An exposed β-strand poses a mixed chemical problem: its backbone needs hydrogen-bond partners, while its side chains need nonpolar cover. At this site on the BPL/LPL catalytic domain of the Corynebacterium aurimucosum octanoyltransferase, such a strand lay beside a helix bearing both leucines and charged residues. The binder was a nanobody. All structures and effects on binding were computed, not measured, and may be mistaken.

Target sequence: GTQGDVILVVEHPNVYTAGKRTQPEDMPDNGLPVIDVDRGGRITWHGEGQLVVYPIIKLAEPVDVVDYVRRLEEAIIQAVRELGVSTAGRIDGRSGVWVPSTTQAADPAAPKRDRKLGALGIRVTRGVTMHGLALNCTNTLEYYEHIVACGIDDADVSTLSLELGREVTMEEAEAPLLDALLKALSGEL

Starting nanobody: QLQLVESGGGLVQAGGSMRLSCAASGTIANARVGWHRQAPGKQRELVARIHGETKEYDDSVKGRFTISRDNTKNTVYLQMNSLKVEDTAVYYCAAIHTYREGRVKIYDIYWGQGTQVTVSS

Predicted structure:
Amino acid sequence: GTQGDVILVVEHPNVYTAGKRTQPEDMPDNGLPVIDVDRGGRITWHGEGQLVVYPIIKLAEPVDVVDYVRRLEEAIIQAVRELGVSTAGRIDGRSGVWVPSTTQAADPAAPKRDRKLGALGIRVTRGVTMHGLALNCTNTLEYYEHIVACGIDDADVSTLSLELGREVTMEEAEAPLLDALLKALSGEL
Amino acid sequence: QLQLVESGGGLVQAGGSMRLSCAASGTIANARVGWHRQAPGKQRELVARIHGETKEYDDSVKGRFTISRDNTKNTVYLQMNSLKVEDTAVYYCAAIHTYREGRVKIYDIYWGQGTQVTVSS
Repeated sequence: GTQGDVILVVEHPNVYTAGKRTQPEDMPDNGLPVIDVDRGGRITWHGEGQLVVYPIIKLAEPVDVVDYVRRLEEAIIQAVRELGVSTAGRIDGRSGVWVPSTTQAADPAAPKRDRKLGALGIRVTRGVTMHGLALNCTNTLEYYEHIVACGIDDADVSTLSLELGREVTMEEAEAPLLDALLKALSGEL
Repeated sequence: QLQLVESGGGLVQAGGSMRLSCAASGTIANARVGWHRQAPGKQRELVARIHGETKEYDDSVKGRFTISRDNTKNTVYLQMNSLKVEDTAVYYCAAIHTYREGRVKIYDIYWGQGTQVTVSS
């Protein structure tokens, strides 16, 4: 058997990734390449300034994938609230970590509707997790305009930097996010 | 591959003290090292963590437990004072080594086998 768990932190170059549930109408209209991947979910985008974290964890039995996803969401919520986005949370029926429309972002360029800060997409095979989460820090939001991310066409995306009205880098967000992940996953580690 | 060996557990009366040791097979100077515990029927929980000069404690142990590190011996300690029956658990040491391969930052997580602490009244 495999010993040791690992958490990978990645900054991707500009890329679209299509999960197993991606529909033809989700695909970008800008001609940029799309990489097919074996995670669940639909199409998304990654690029510079977006903090991407892949926990590769052997889950404790009995395996509860829904609980695992909720723990990842809780870790993101804790980290972004610690960074100053105090109203970050969940929206019923939608995956990921959100800022509600009732919160006014510090940067007026930020969207005013419910807006996603963090996205999740995972796969579990023989109890081992793959893929993970993405948290918007300094990345552009431009490339989201060409896809229907996560099947949500009536909501927006945002970044920590827009919400807080200052540059919040991947490096700044990494420590609180990793600390929150280690706490949230402690029972599985 | 980093190996962690916990020692120092055993039986102690309530109000007593005990020191746990976590000996590493390699350097842990820049690693995050933590003590976790798992009581019967409960999930494993973080008790204390050290990273560089920063120490963090669970609220239930603040003021009673102290984490420390001796980098020359590659060893992390948990000094446990004013022990209570509810501190009874298996205590595990975990270390996280961080390094980079290309564009990927890697957090390798290593666990020890655990040491039993039993606090009797």

Numbering is sequential along each chain, not by an antibody scheme. In the starting model, CDR3 ran along the strand, with binder K105, Y107 and I109 pairing backbone to backbone with target V9, I7 and D5. Binder R32, R49 and K105 formed salt bridges to the helix. Each mutant was made from the working design, the best up to that point, and compared with it.

V104T placed a hydroxyl on a CDR3 side chain that had rested against target L8 and V10. Predicted affinity was essentially unchanged, and valine stayed. Threonine touched the same residues, probably because it has the same branched shape.

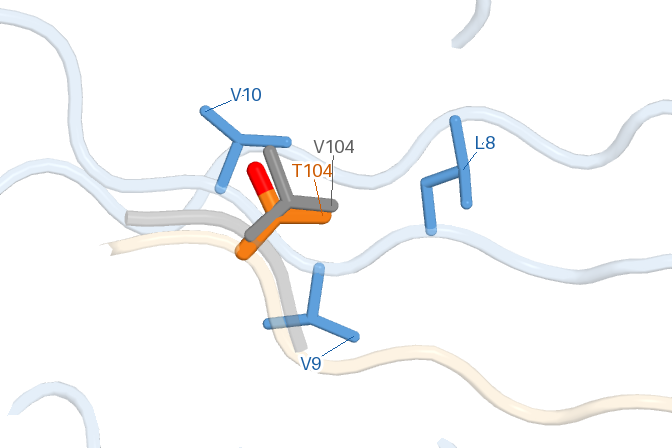
V104T is shown with target L8, V9 and V10, with the old side chain gray, the new one orange and target residues blue. These views use one predicted model apiece and draw its polar contacts as dashes; the description keeps to bonds found in a majority of the models.

R32M and K105V removed positive charges from CDR1 and CDR3, where R32 had formed a salt bridge with target D179 and K105 with target E174. The predicted effect was negative, and the pair was dropped. M32 found no lasting partner, while V105 kept only the backbone bond to target V9. Either lost charge could have been responsible, and this mutant could not separate them.

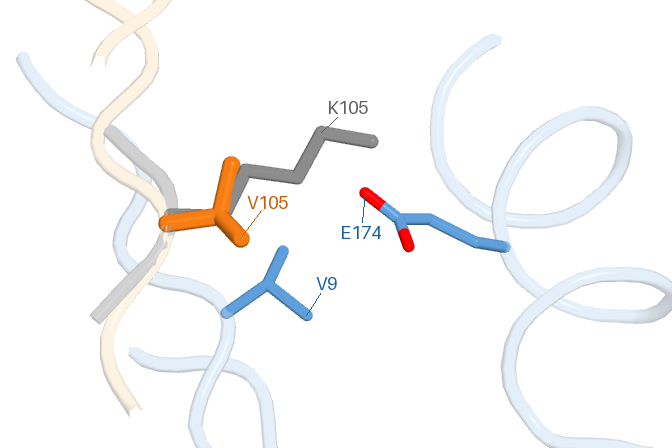
K105V is shown with target V9 and E174.

R32E reversed the charge of the CDR1 arginine that had paired with target D179. Predicted affinity increased, and the mutant became the working design. E32 made no steady contact, and binder I96 lost its packing against target L182, so the contacts did not explain the gain. The salt bridge from R32 appeared dispensable, which made K105V the likelier cause of the previous loss.

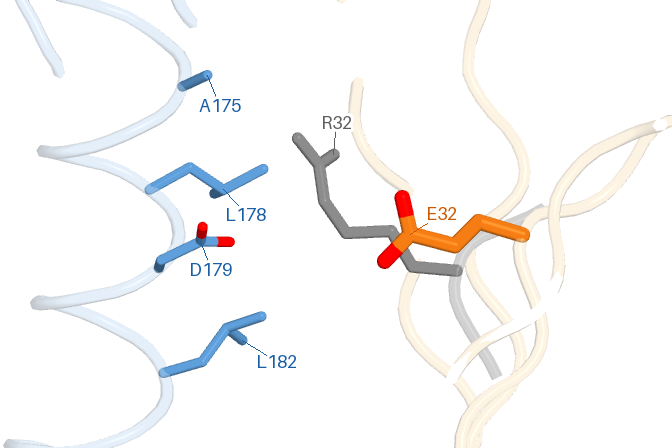
R32E is shown with target A175, L178, D179 and L182.

K55P changed a CDR2 lysine that had no regular contact with the target. It was expected to hurt and was not kept. Proline also stayed clear of the target, although binder E32 now lay near the like charge of target D179. Proline restricts the backbone and lacks an amide hydrogen, so it may have disturbed the nanobody's own structure.

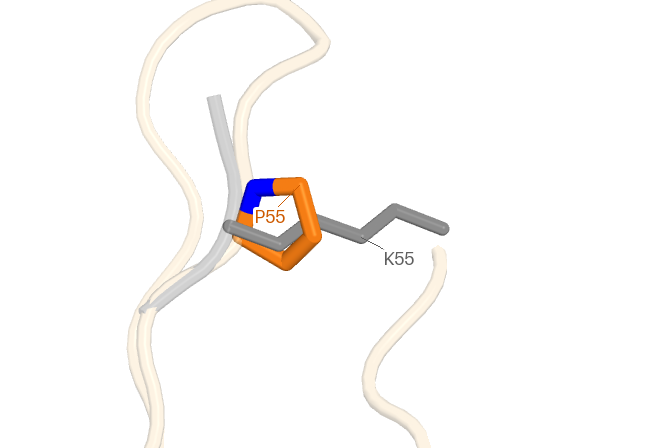
K55P is shown with the old binder laid onto the new pose and no target residue near enough to draw.

I106V shortened a CDR3 side chain that lay against target L8. The predicted effect was neutral, and the working design retained isoleucine. Valine still reached L8, suggesting that the extra carbon added little.

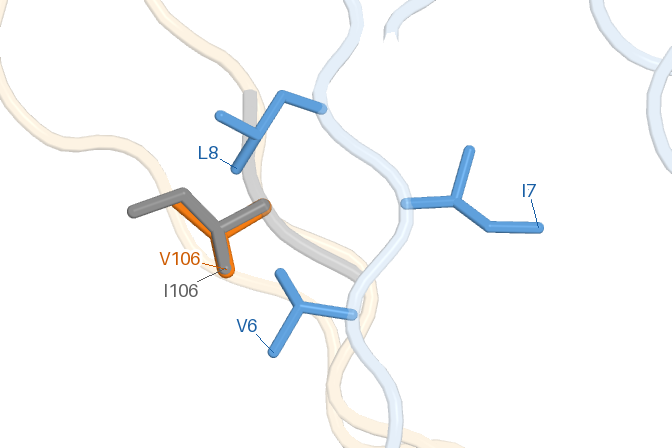
I106V is shown with target V6, I7 and L8.

I106Y and I109H put rings in place of the CDR3 isoleucines that covered target L8 and I7, respectively. The result was a predicted loss, and neither was adopted. Y106 touched target V6 as well as L8, while H109 kept the backbone bond to target D5 and lay against I7 and L189. Larger, more polar side chains may have suited this aliphatic surface less well despite their wider reach, but neither substitution was isolated.

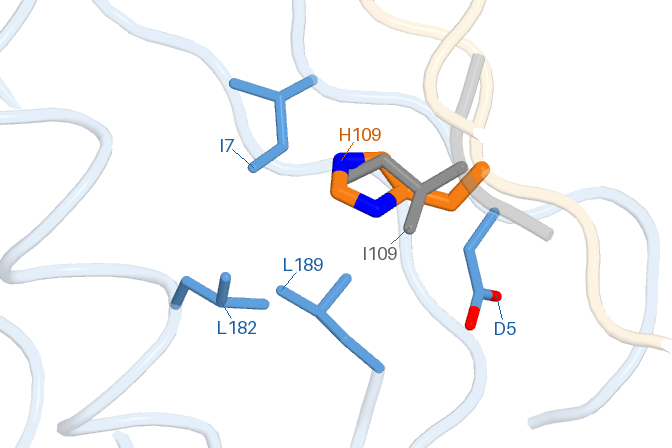
I109H is shown with target D5, I7, L182 and L189.

R49N in CDR2 was combined with Y107R in CDR3. R49 had formed a salt bridge with target D179, and Y107 had nestled among target I7, V9, E174 and L178, hydrogen bonding to E174. This mutant was expected to be a much weaker binder and was set aside. The nanobody shifted on the target, and N49 only grazed target L182. R107 kept the backbone pairing and touched I7 and L178, but lost V9 and E174. Giving up the salt bridge, the fitted aromatic ring or both probably caused the loss.

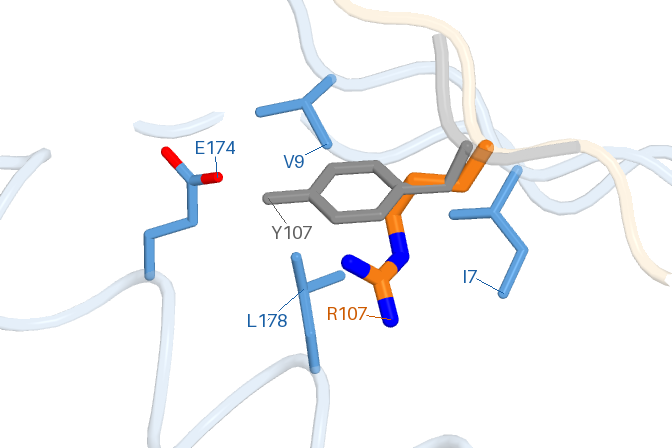
Y107R is shown with target I7, V9, E174 and L178.

K105Y and Y107V replaced the CDR3 side chains that converged on target E174, the lysine through a salt bridge and the tyrosine through a hydrogen bond. Predicted affinity decreased sharply, and the pair was discarded. The complex could not be modelled reliably, so no new contacts could be assigned. Chemically, Y105 could not supply the charge, and V107 lacked both the ring and the hydroxyl, any of which might have mattered.

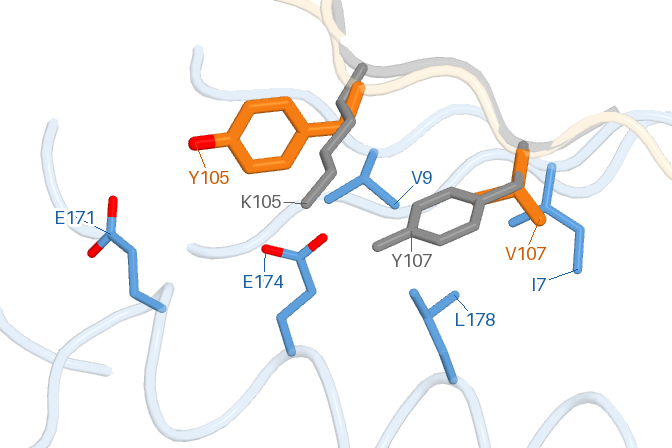
K105Y and Y107V are shown with target I7, V9, E171, E174 and L178.

E101I made a CDR3 glutamate nonpolar at a position with no stable target partner. It brought a predicted gain and joined R32E in the working design. I101 had no partner either, although framework Q43 now leaned on target K183. Removing a negative charge may have helped near an acidic site, or altered the loop's preferred shape, but the contacts established neither explanation.

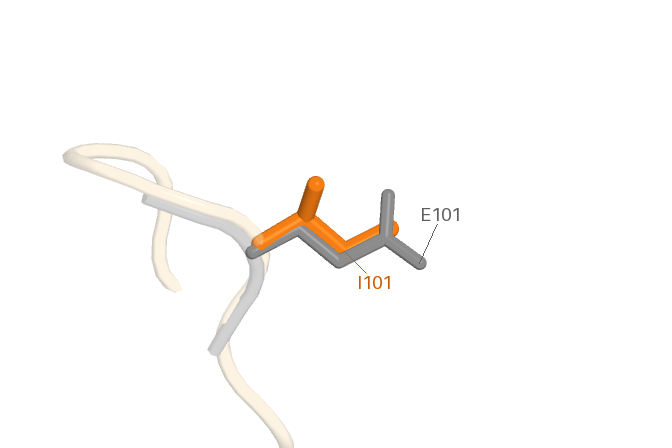
E101I is shown with no target residue close enough to draw.

K55P and I106V were then combined, changing the CDR2 lysine outside the interface and the CDR3 isoleucine on target L8. The pair had a negative predicted effect and was not carried forward. V106 still covered L8 and P55 remained unengaged, while binder R103 lost its hydrogen bond to the backbone of target E11. The earlier single mutants pointed to proline as the likelier cause.

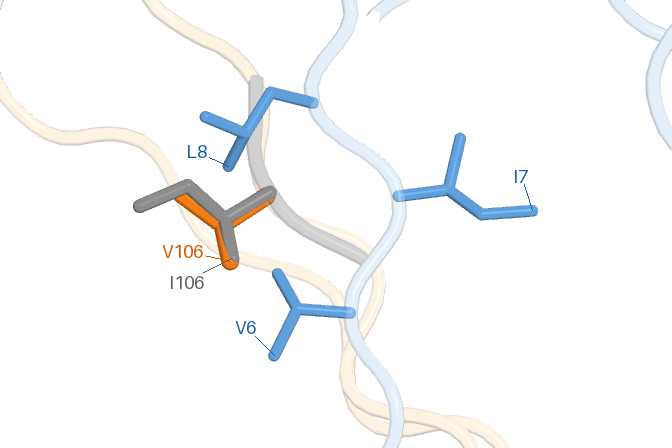
I106V is shown with target V6, I7 and L8.

R103Y and I106E altered CDR3 where arginine had bonded to the backbone of target E11 and isoleucine had covered target L8. Together they were expected to hurt, so the working design stood. Y103 lay against target V10 without the hydrogen bond, and E106 against target V6 and L8. A new salt bridge from framework E45 to target K183 apparently did not compensate. Placing a carboxylate on nonpolar side chains was a plausible cost, though it could not be separated from the change at binder position 103.

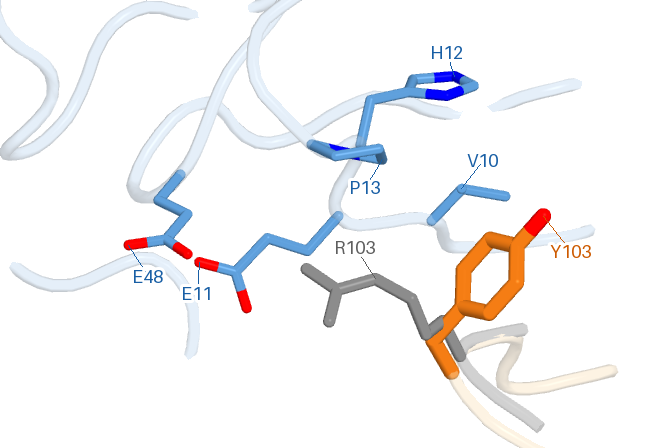
R103Y is shown with target V10, E11, H12, P13 and E48.

K55P was tried alone again, now with I101 present, at the same CDR2 position outside the interface. Predicted affinity decreased slightly, and lysine stayed. P55 again made no steady target contact. Every mutant carrying this proline had lost ground, consistent with an indirect backbone cost.

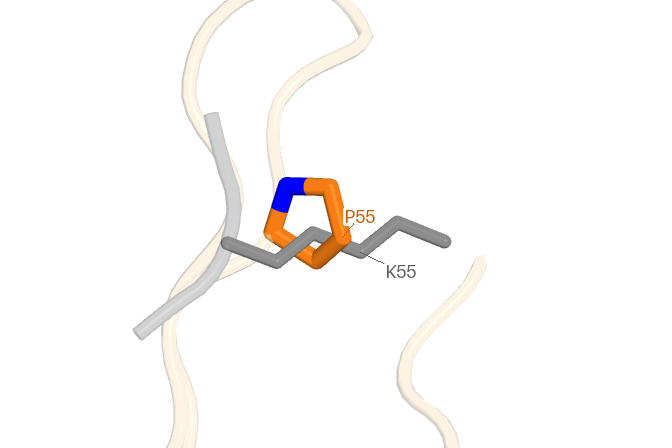
K55P is shown with no target residue within drawing distance.

Y110N removed a CDR3 ring that had rested on target G4. It was expected neither to help nor to hurt, and tyrosine was retained. N110 lost that contact, while binder Q1 met target Q3 and binder I106 reached target V6. Either the ring contributed little or such adjustments made up for it.

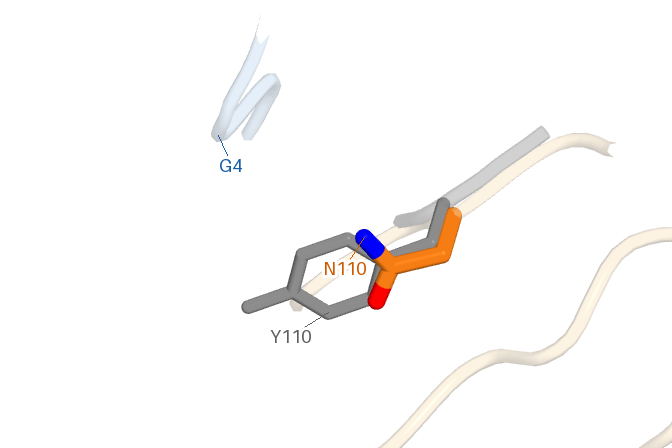
Y110N is shown with target G4.

R103N and K105F neutralized CDR3 residues that had engaged the backbone of target E11 and the carboxylate of target E174, respectively. The predicted loss was large, and the mutant was dropped. N103 preserved the bond to E11, and F105 still paired with the backbone of target V9, but the salt bridge was gone. That suggested strand pairing alone was insufficient at binder position 105.

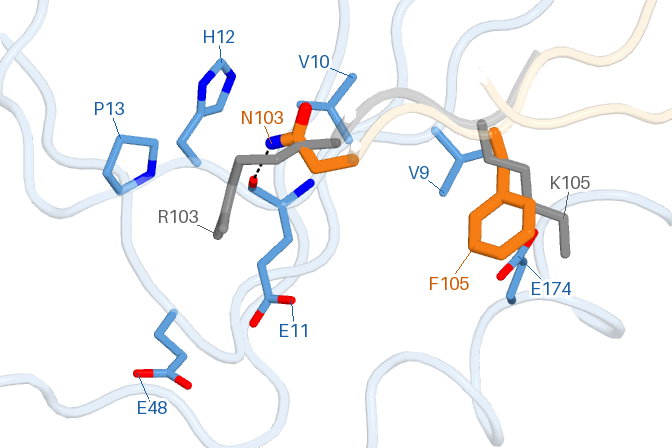
R103N and K105F are shown with target V9, V10, E11, H12, P13, E48 and E174.

K105W changed only the lysine that bonded to the target V9 backbone and paired with E174. The predicted effect was strongly negative, and lysine was kept. No trustworthy binding arrangement emerged from which to read contacts. Bulk may have contributed, but the smaller valine had also accompanied a loss, and every replacement tried here lacked the positive charge that complemented E174.

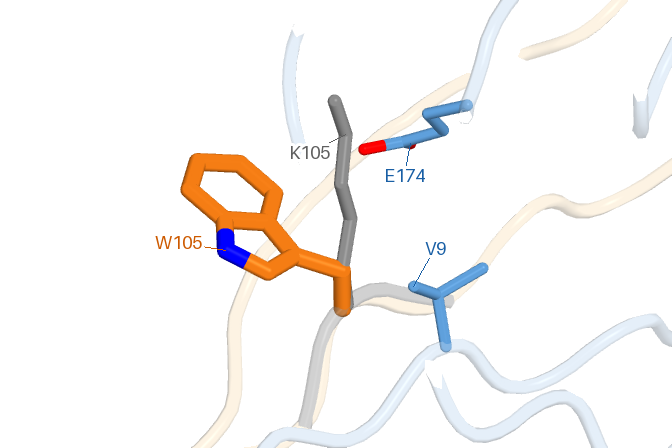
K105W is shown with target V9 and E174.

R103N by itself shortened the CDR3 side chain that bonded to the target E11 backbone. Predicted affinity held about level, and arginine remained. Asparagine made the same hydrogen bond, so a neutral donor seemed sufficient. This pointed to K105F as the source of the large loss when the two were combined.

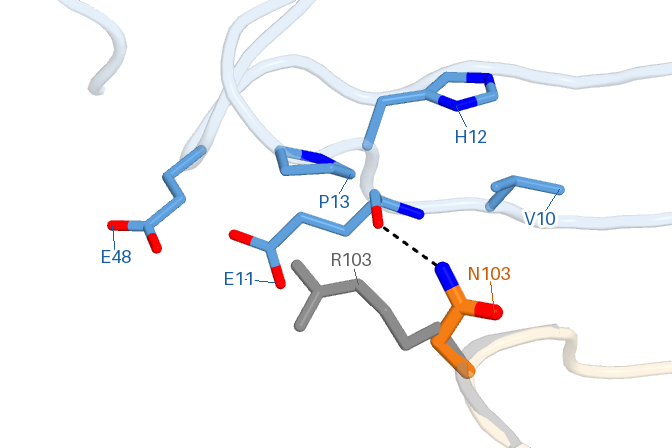
R103N is shown with target V10, E11, H12, P13 and E48.

H97F and I106V changed a CDR3 histidine with no persistent target contact and the isoleucine on target L8. The mutant was expected to be a stronger binder and became the working design. F97 did not engage the target, V106 kept its place on L8, and framework W111 lost contact with target L189, none of which explained the gain. Because I106V alone had been neutral earlier, H97F was the likelier contributor, perhaps through packing within the nanobody, but it was never tested alone.

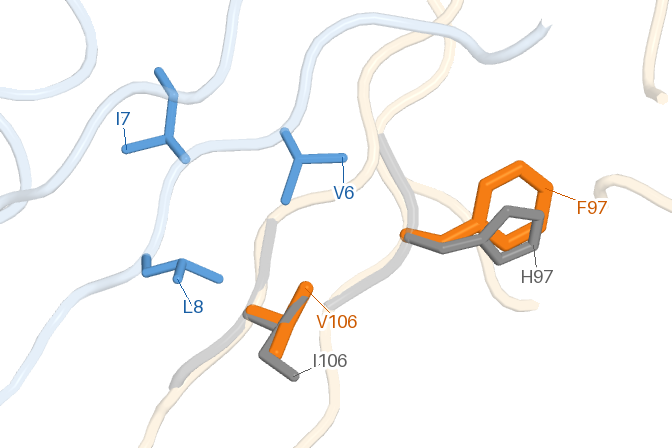
H97F and I106V are shown with target V6, I7 and L8.

That mutant was the best overall, carrying R32E, H97F, E101I and I106V. It was expected to be a much stronger binder than the starting nanobody, and its interface was modelled with confidence.

Final nanobody: QLQLVESGGGLVQAGGSMRLSCAASGTIANAEVGWHRQAPGKQRELVARIHGETKEYDDSVKGRFTISRDNTKNTVYLQMNSLKVEDTAVYYCAAIFTYRIGRVKVYDIYWGQGTQVTVSS

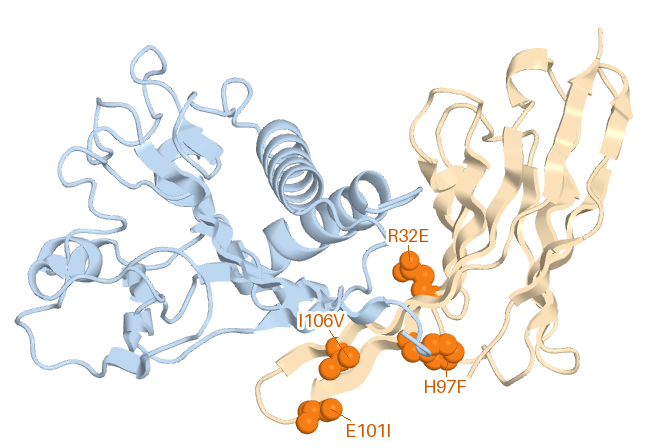
The whole final complex is shown with the target pale blue, the binder pale orange and side chains that differ from the start as orange spheres.

The predictions favored a CDR3 that paired its backbone at positions 105, 107 and 109 with target V9, I7 and D5. The clearest side-chain preference was for lysine at 105, opposite target E174. Tyrosine at 107 covered target V9 and L178 while also bonding to E174, isoleucine at 109 packed against target I7 and L182, and arginine at 49 paired with target D179. Support for these three was less direct, since each was changed only in a double mutant. Compact branched side chains at binder 104 and 106 sufficed over target L8 and V10, as did a hydrogen-bond donor at 103 for the target E11 backbone.

The predictions disfavored aromatic replacements for binder K105, proline at 55, and the combinations that removed Y107 or put tyrosine or glutamate at 106. The predicted gains came in mutants that preserved the paired strand and left the new residues at binder positions 32, 97 and 101 without steady target contacts. That pattern favored holding the core interface fixed and varying the residues around it.